# Design review: a helical minibinder for urease accessory protein UreE

The starting design is a 73-residue minibinder whose two helices and connecting loop lie across a largely hydrophobic surface of urease accessory protein UreE, from an unclassified Acidobacteriota. All structures and changes in binding here are computed, not measured.

Target sequence: MRCVPTGSCFSAILRKLSPSLNVIFFFNIMTVVEQIVPVENISPRYDGYRRETLTLTWDERRQGHGKRRSDAGLEFAISLPGGTVLKGGDCMILEPERTIVRIQEAPEPVYIVRPKTPQEWASYAYHVGNRHQQVMIGDTELIFLQNPAVRSLFEQLHVPFDTGERPFTAALANVGHSH

Starting binder sequence: SERTPEELERDIRELRVFIRIAREQLRKVLILQKFPNISDEERRKYKSQEIQNRAGIRELERYLRKLQREQAQ

The predicted pose of the binder on its target:
Amino acid sequence: MRCVPTGSCFSAILRKLSPSLNVIFFFNIMTVVEQIVPVENISPRYDGYRRETLTLTWDERRQGHGKRRSDAGLEFAISLPGGTVLKGGDCMILEPERTIVRIQEAPEPVYIVRPKTPQEWASYAYHVGNRHQQVMIGDTELIFLQNPAVRSLFEQLHVPFDTGERPFTAALANVGHSH
Amino acid sequence: SERTPEELERDIRELRVFIRIAREQLRKVLILQKFPNISDEERRKYKSQEIQNRAGIRELERYLRKLQREQAQ
């Protein structure tokens, strides 16, 4: 909140200065979101805001800077702290548009591997990680984004796998380091 | 023209708020200028906004210094 210049609140002091100064306070610049708020932490002060979604892939969720367009078409920008990874349920508050945009994780093409022994769990994760490929580690399965390098490795090592679509989030060791 | 100490203090407070807002706008315009794939139209717009904000900030700061000198009398 500010009493100051929502476009309808002129100070007498501005009238004494150059008329060109009024132009500064009426610019409509693109909203730049610089922080996220988990959906469960949204203040009740925003209860009247519109609610929209933004569905992003893993690669997009790792990019904290740039222009974005919500699923409904609302354009804005993000500039988040370095190392920020967007996850489902993260919210961005666009006060000028009176809109809250919630992140959804897009399903993506994946390979699904279901190791049967502790040795298979270790071996499969080790071989893929050794080739700098990303893995998502679940309770009963290892999940990899579909790509030719991973497929070739699975075929070479005779690793059984299924295909499917899943939201993907890499295990984060060295994520900011190993592009 | 003379103003009361209370009016001078109020004017100084308001001026500081305007400077803060103009600096925040400048900061955001500089962020937007750094994004990849800015259109030529967007580039010209953000550059114009940057130039106007810098000039406005200079004018506001000059006037603030004038008011602060009056307050110190």

The binder's first helix runs from target I13, L14 and F25 to target M30 and V32. Its loop rests on the target strands around K67 and A77, and its second helix returns past target F27, L21 and L17. Salt bridges join binder R27 to target E34 and binder E42 to target K67.

Every edit is to the binder. Each variant is compared with the parent sequence, meaning the best design up to that point.

## E42L

The E42L variant is predicted to bind far less strongly. In the parent sequence, this second-helix glutamate pairs with target K67. Leucine cannot make that salt bridge, which may explain the loss, but the variant's placement is too uncertain to read new contacts from it. The edit is dropped.

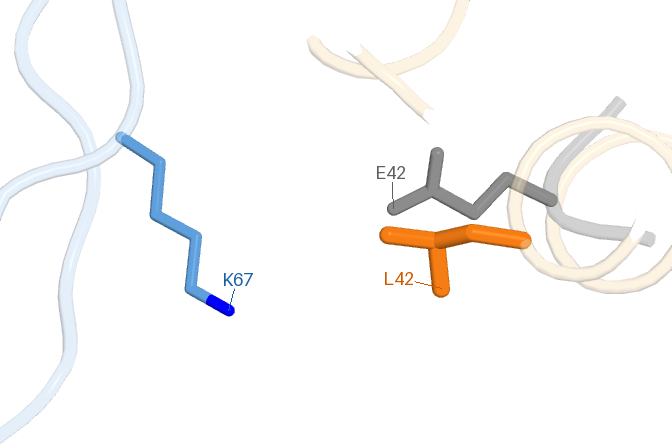
E42L beside target K67, with the old side chain in gray, the new one in orange and the target in blue. Each close-up shows one of several predicted models, with close polar atoms joined by dashes; the text counts only contacts that most of the models share.

## Q52L

Think of Q52L as a neutral edit for predicted binding. Glutamine and leucine both reach from the second helix to target F27, and a more hydrophobic partner for that ring apparently adds little here. The parent sequence keeps Q52.

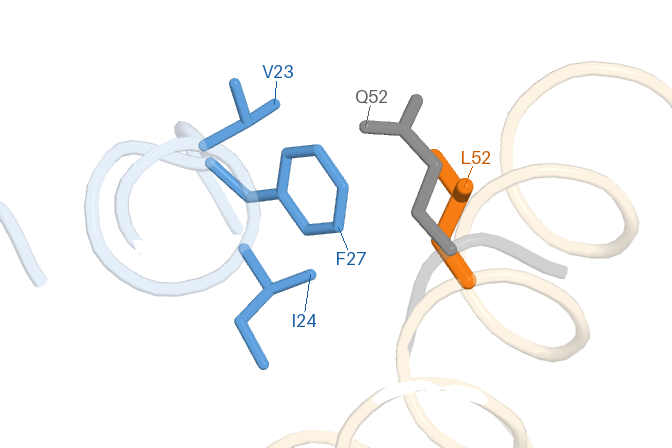
Q52L with target V23, I24 and F27.

## R27Y and L32F

Modelled binding strength for the R27Y and L32F variant seems level with the parent sequence. On the first helix, tyrosine replaces the salt bridge to target E34 with a hydrogen bond and close contact. Phenylalanine retains target M30 and V32 and also reaches N28. The whole binder shifts, and its D11 leaves target I13 to pair with target K16. Gains and losses may cancel, and neither edit is kept.

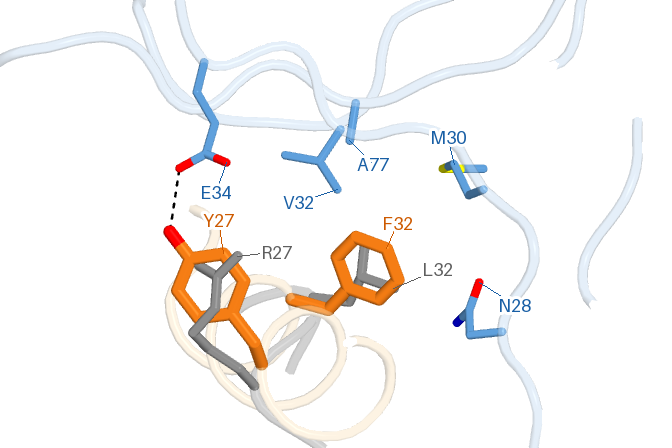
R27Y and L32F with target N28, M30, V32, E34 and A77.

## F18H and N53L

The variant with F18H and N53L is expected to bind more strongly. On the first helix, histidine keeps phenylalanine's contacts with target L14 and F25, gives up S11 and I13, and hydrogen-bonds to the backbone of target C9. On the second helix, asparagine only grazes target I24 and F27, whereas leucine settles against both, a natural match for nonpolar side chains. Either edit could account for the gain, and both enter the parent sequence.

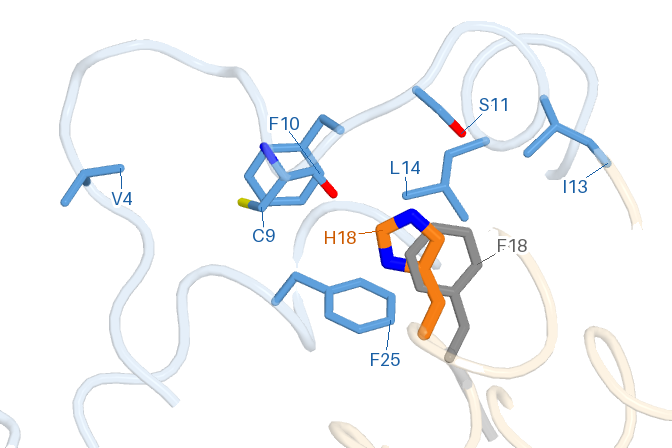
F18H with target residues including C9, S11, I13, L14 and F25.

## F35Y

Think of F35Y as a downgrade to predicted binding. Either ring at this loop position lies against target H65, G66 and A77, and tyrosine adds a hydrogen bond to the backbone of target I78. The contacts do not explain the loss, though taking the hydroxyl out of water may cost more than the bond repays. Binder F35 stays.

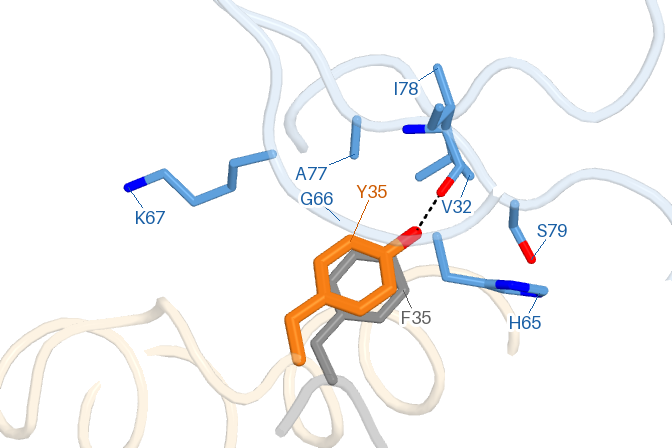
F35Y with target residues including H65, G66, A77 and I78.

## H18Y

Computed binding for the H18Y variant seems on a par with the parent sequence. Tyrosine preserves the hydrogen bond to target C9 and the contacts with L14 and F25, while adding hydrogen bonds to target S11. The site appears to accept either polar ring, with no evident reward for the extra bonds. Binder H18 remains.

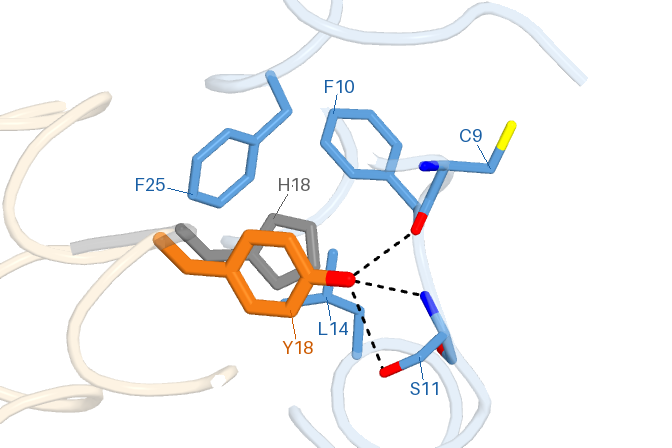
H18Y with target C9, F10, S11, L14 and F25.

## D11V

The D11V variant is predicted to bind about as strongly as the parent sequence. This first-helix position touches target I13 with either side chain. Valine is the closer chemical match for isoleucine, so the unchanged result suggests that this contact is undemanding. The edit is not kept.

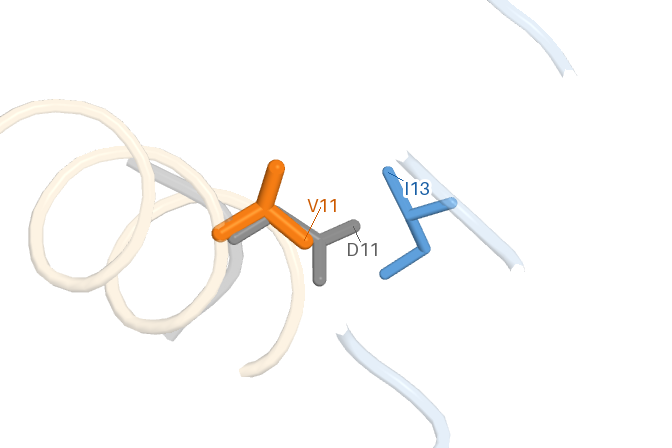
D11V beside target I13.

## L32I

Think of L32I as an upgrade to modelled binding. Near the end of the first helix, leucine touches target M30 and V32, while isoleucine retains only V32. Elsewhere, binder Q25 and N37 gain hydrogen bonds to the target backbone at F27 and K67 respectively, and binder I21 and L60 lose target F25. Isoleucine branches closer to the backbone and may let the helix and loop seat more favorably. L32I joins the parent sequence.

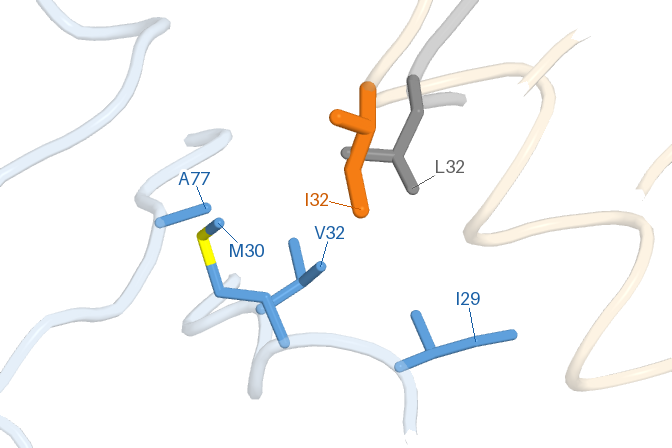
L32I with target I29, M30, V32 and A77.

## I21P and E42H

Predicted binding strength for the I21P and E42H variant is far lower than for the parent sequence. Binder I21 touches target F26 and binder E42 pairs with target K67, but neither replacement holds a lasting contact. Proline may distort the first helix, and histidine lacks the negative charge that suits lysine. Their shares of the loss cannot be separated, and both are dropped.

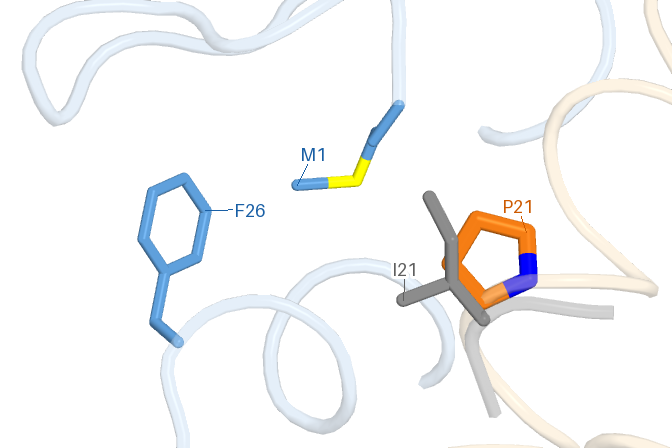
I21P with target M1 and F26.

## I32F and Q52I

The variant with I32F and Q52I is expected to bind less strongly. Phenylalanine spreads from target V32 onto I29 and M30, while isoleucine, like glutamine, meets target F27. Binder V29 loses target I29, and the hydrogen bond from binder Q25 moves from the target backbone at F27 to I24. The bulky ring may undo the seating gained with isoleucine, although Q52I could also contribute. Neither edit is kept.

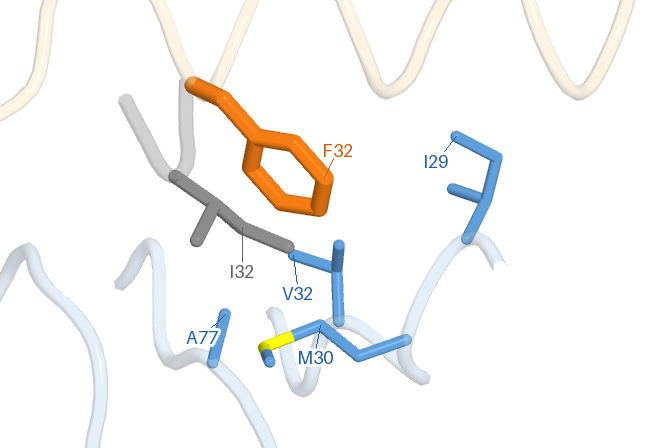
I32F with target I29, M30, V32 and A77.

## I38W

Think of I38W as a step down in computed binding. In the loop, tryptophan keeps isoleucine's contact with target K67 and extends to target M30. Its neighbor, binder N37, loses its hold on K67, including the backbone hydrogen bond, and binder Q25 again switches from target F27 to I24. The large ring seems to win its contact by disturbing others, so binder I38 stays.

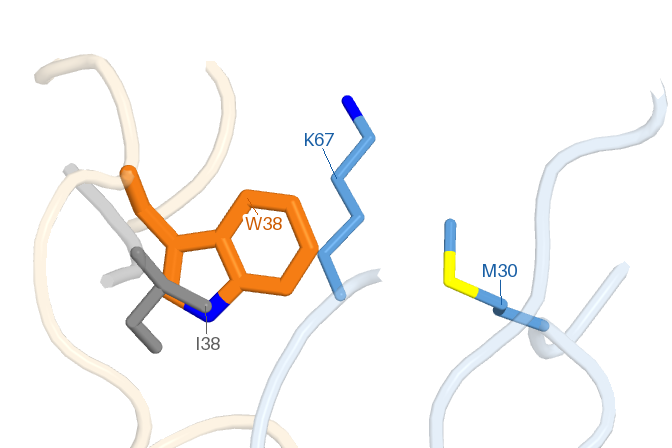
I38W with target M30 and K67.

## Y46L

Modelled binding strength for the Y46L variant seems level with the parent sequence. This second-helix tyrosine only brushes target M30, and leucine finds no consistent partner, so there is probably little to lose in this pose. The parent sequence keeps Y46.

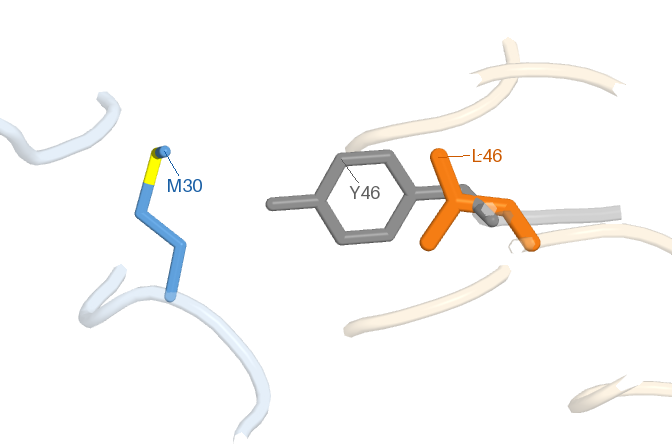
Y46L beside target M30.

## Q25R

The Q25R variant is predicted to bind more strongly. On the first helix, glutamine touches target F26, F27 and I29 and hydrogen-bonds to the backbone of F27. Arginine lies along target F25 and I29 and bonds to the backbone at both I24 and F27, the sites between which glutamine alternates. Its longer reach and broad, hydrogen-donating tip plausibly let it span them. Binder I21 and A22 also gain contact with target F25. Q25R enters the parent sequence.

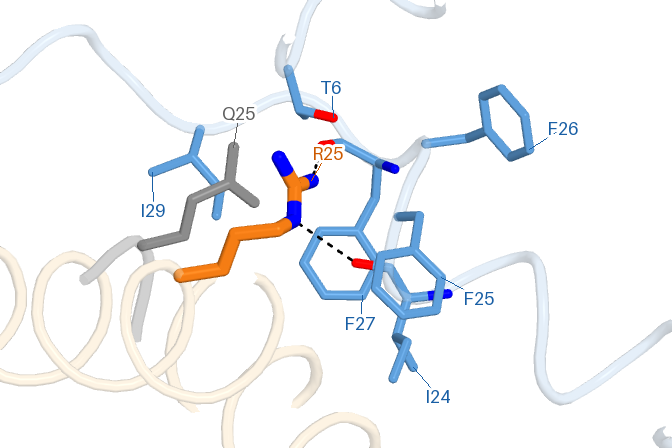
Q25R with target residues including I24, F25, F27 and I29.

## I31R

Think of I31R as a downgrade to predicted binding. This first-helix isoleucine sits at the fringe of target V32, E34 and S79. Arginine makes a salt bridge with E34 and firmer contact with S79, so the contacts alone do not explain the decline. With binder R27 already serving target E34, another positive charge may simply crowd the site. The edit is dropped.

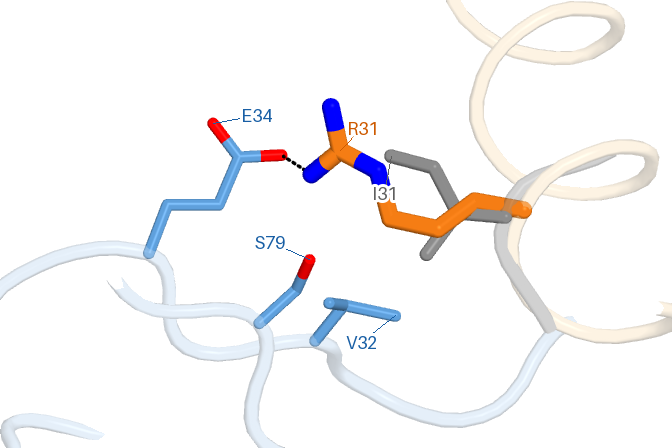
I31R with target V32, E34 and S79.

## I21V

Computed binding for the I21V variant seems about equal to that of the parent sequence. Both side chains reach from the first helix to target F25, suggesting that isoleucine's extra carbon is dispensable. Binder I21 remains.

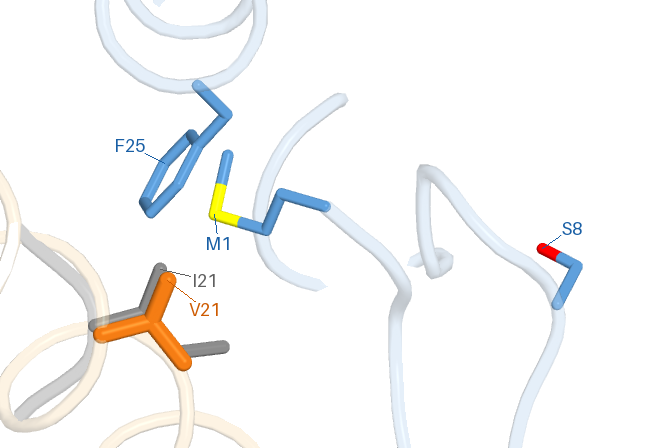
I21V with target M1, S8 and F25.

## E42R

The E42R variant is expected to bind less strongly. Glutamate pairs with target K67 while sitting near the like charge of target E75. Arginine reverses this arrangement, pairing with E75 and facing the positive K67. The lysine appears to be the more valuable partner, and binder E42 stays.

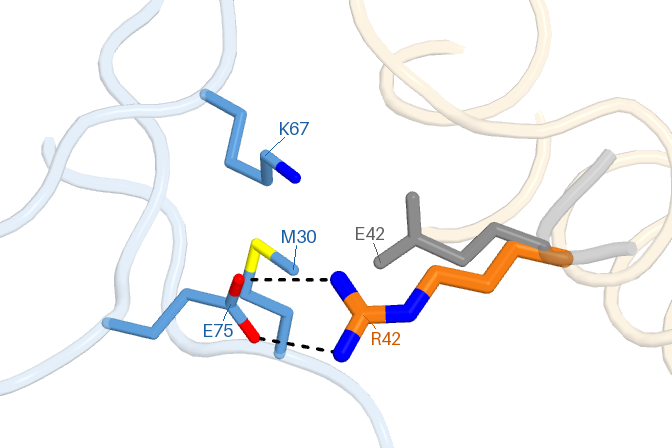
E42R with target M30, K67 and E75.

## The design with F18H, Q25R, L32I and N53L

The best design carries these four edits. It is predicted to bind far more strongly than the starting design, and its interface is modelled with confidence.

Final binder sequence: SERTPEELERDIRELRVHIRIARERLRKVLIIQKFPNISDEERRKYKSQEIQLRAGIRELERYLRKLQREQAQ

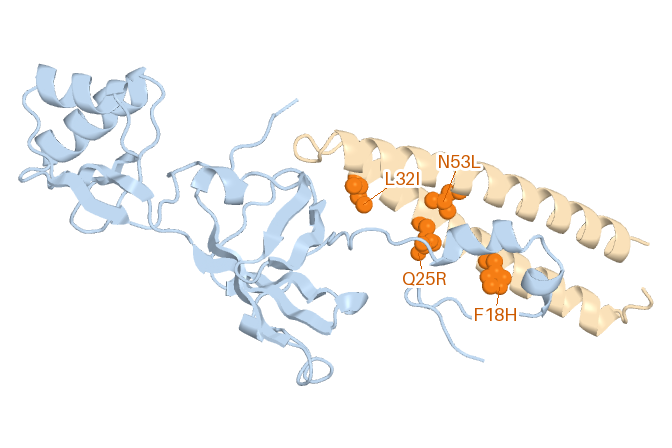
The whole final complex, with the target in pale blue, the binder in pale orange and the side chains that differ from the start as orange spheres.

## What this target wants from a binder

The predictions favor close-fitting cover for the target's hydrophobic surface. Binder H18, I21 and A22 gather around target F25, binder L53 meets target I24 and F27, and binder L60 and Y63 cover target L21, I13 and L17. Histidine or tyrosine serves at position 18, and isoleucine or valine at 21. The benefit of binder H18 and L53 is seen only as a pair.

The clearest single preferences in the binder are arginine at 25 to reach the target backbone, isoleucine at 32 against target V32, phenylalanine over tyrosine at 35, and glutamate at 42 to pair with target K67. Binder N37 and I38 also engage that lysine.

The predictions argue against removing or reversing the charge at binder position 42, placing tryptophan at 38, or adding arginine at 31. Proline at 21 and phenylalanine at 32 are also suspect, though neither is tested alone. An added hydrogen bond or salt bridge is no guarantee of stronger predicted binding, so favor side chains that fit while preserving the bonds to the target backbone and the pairing with target K67.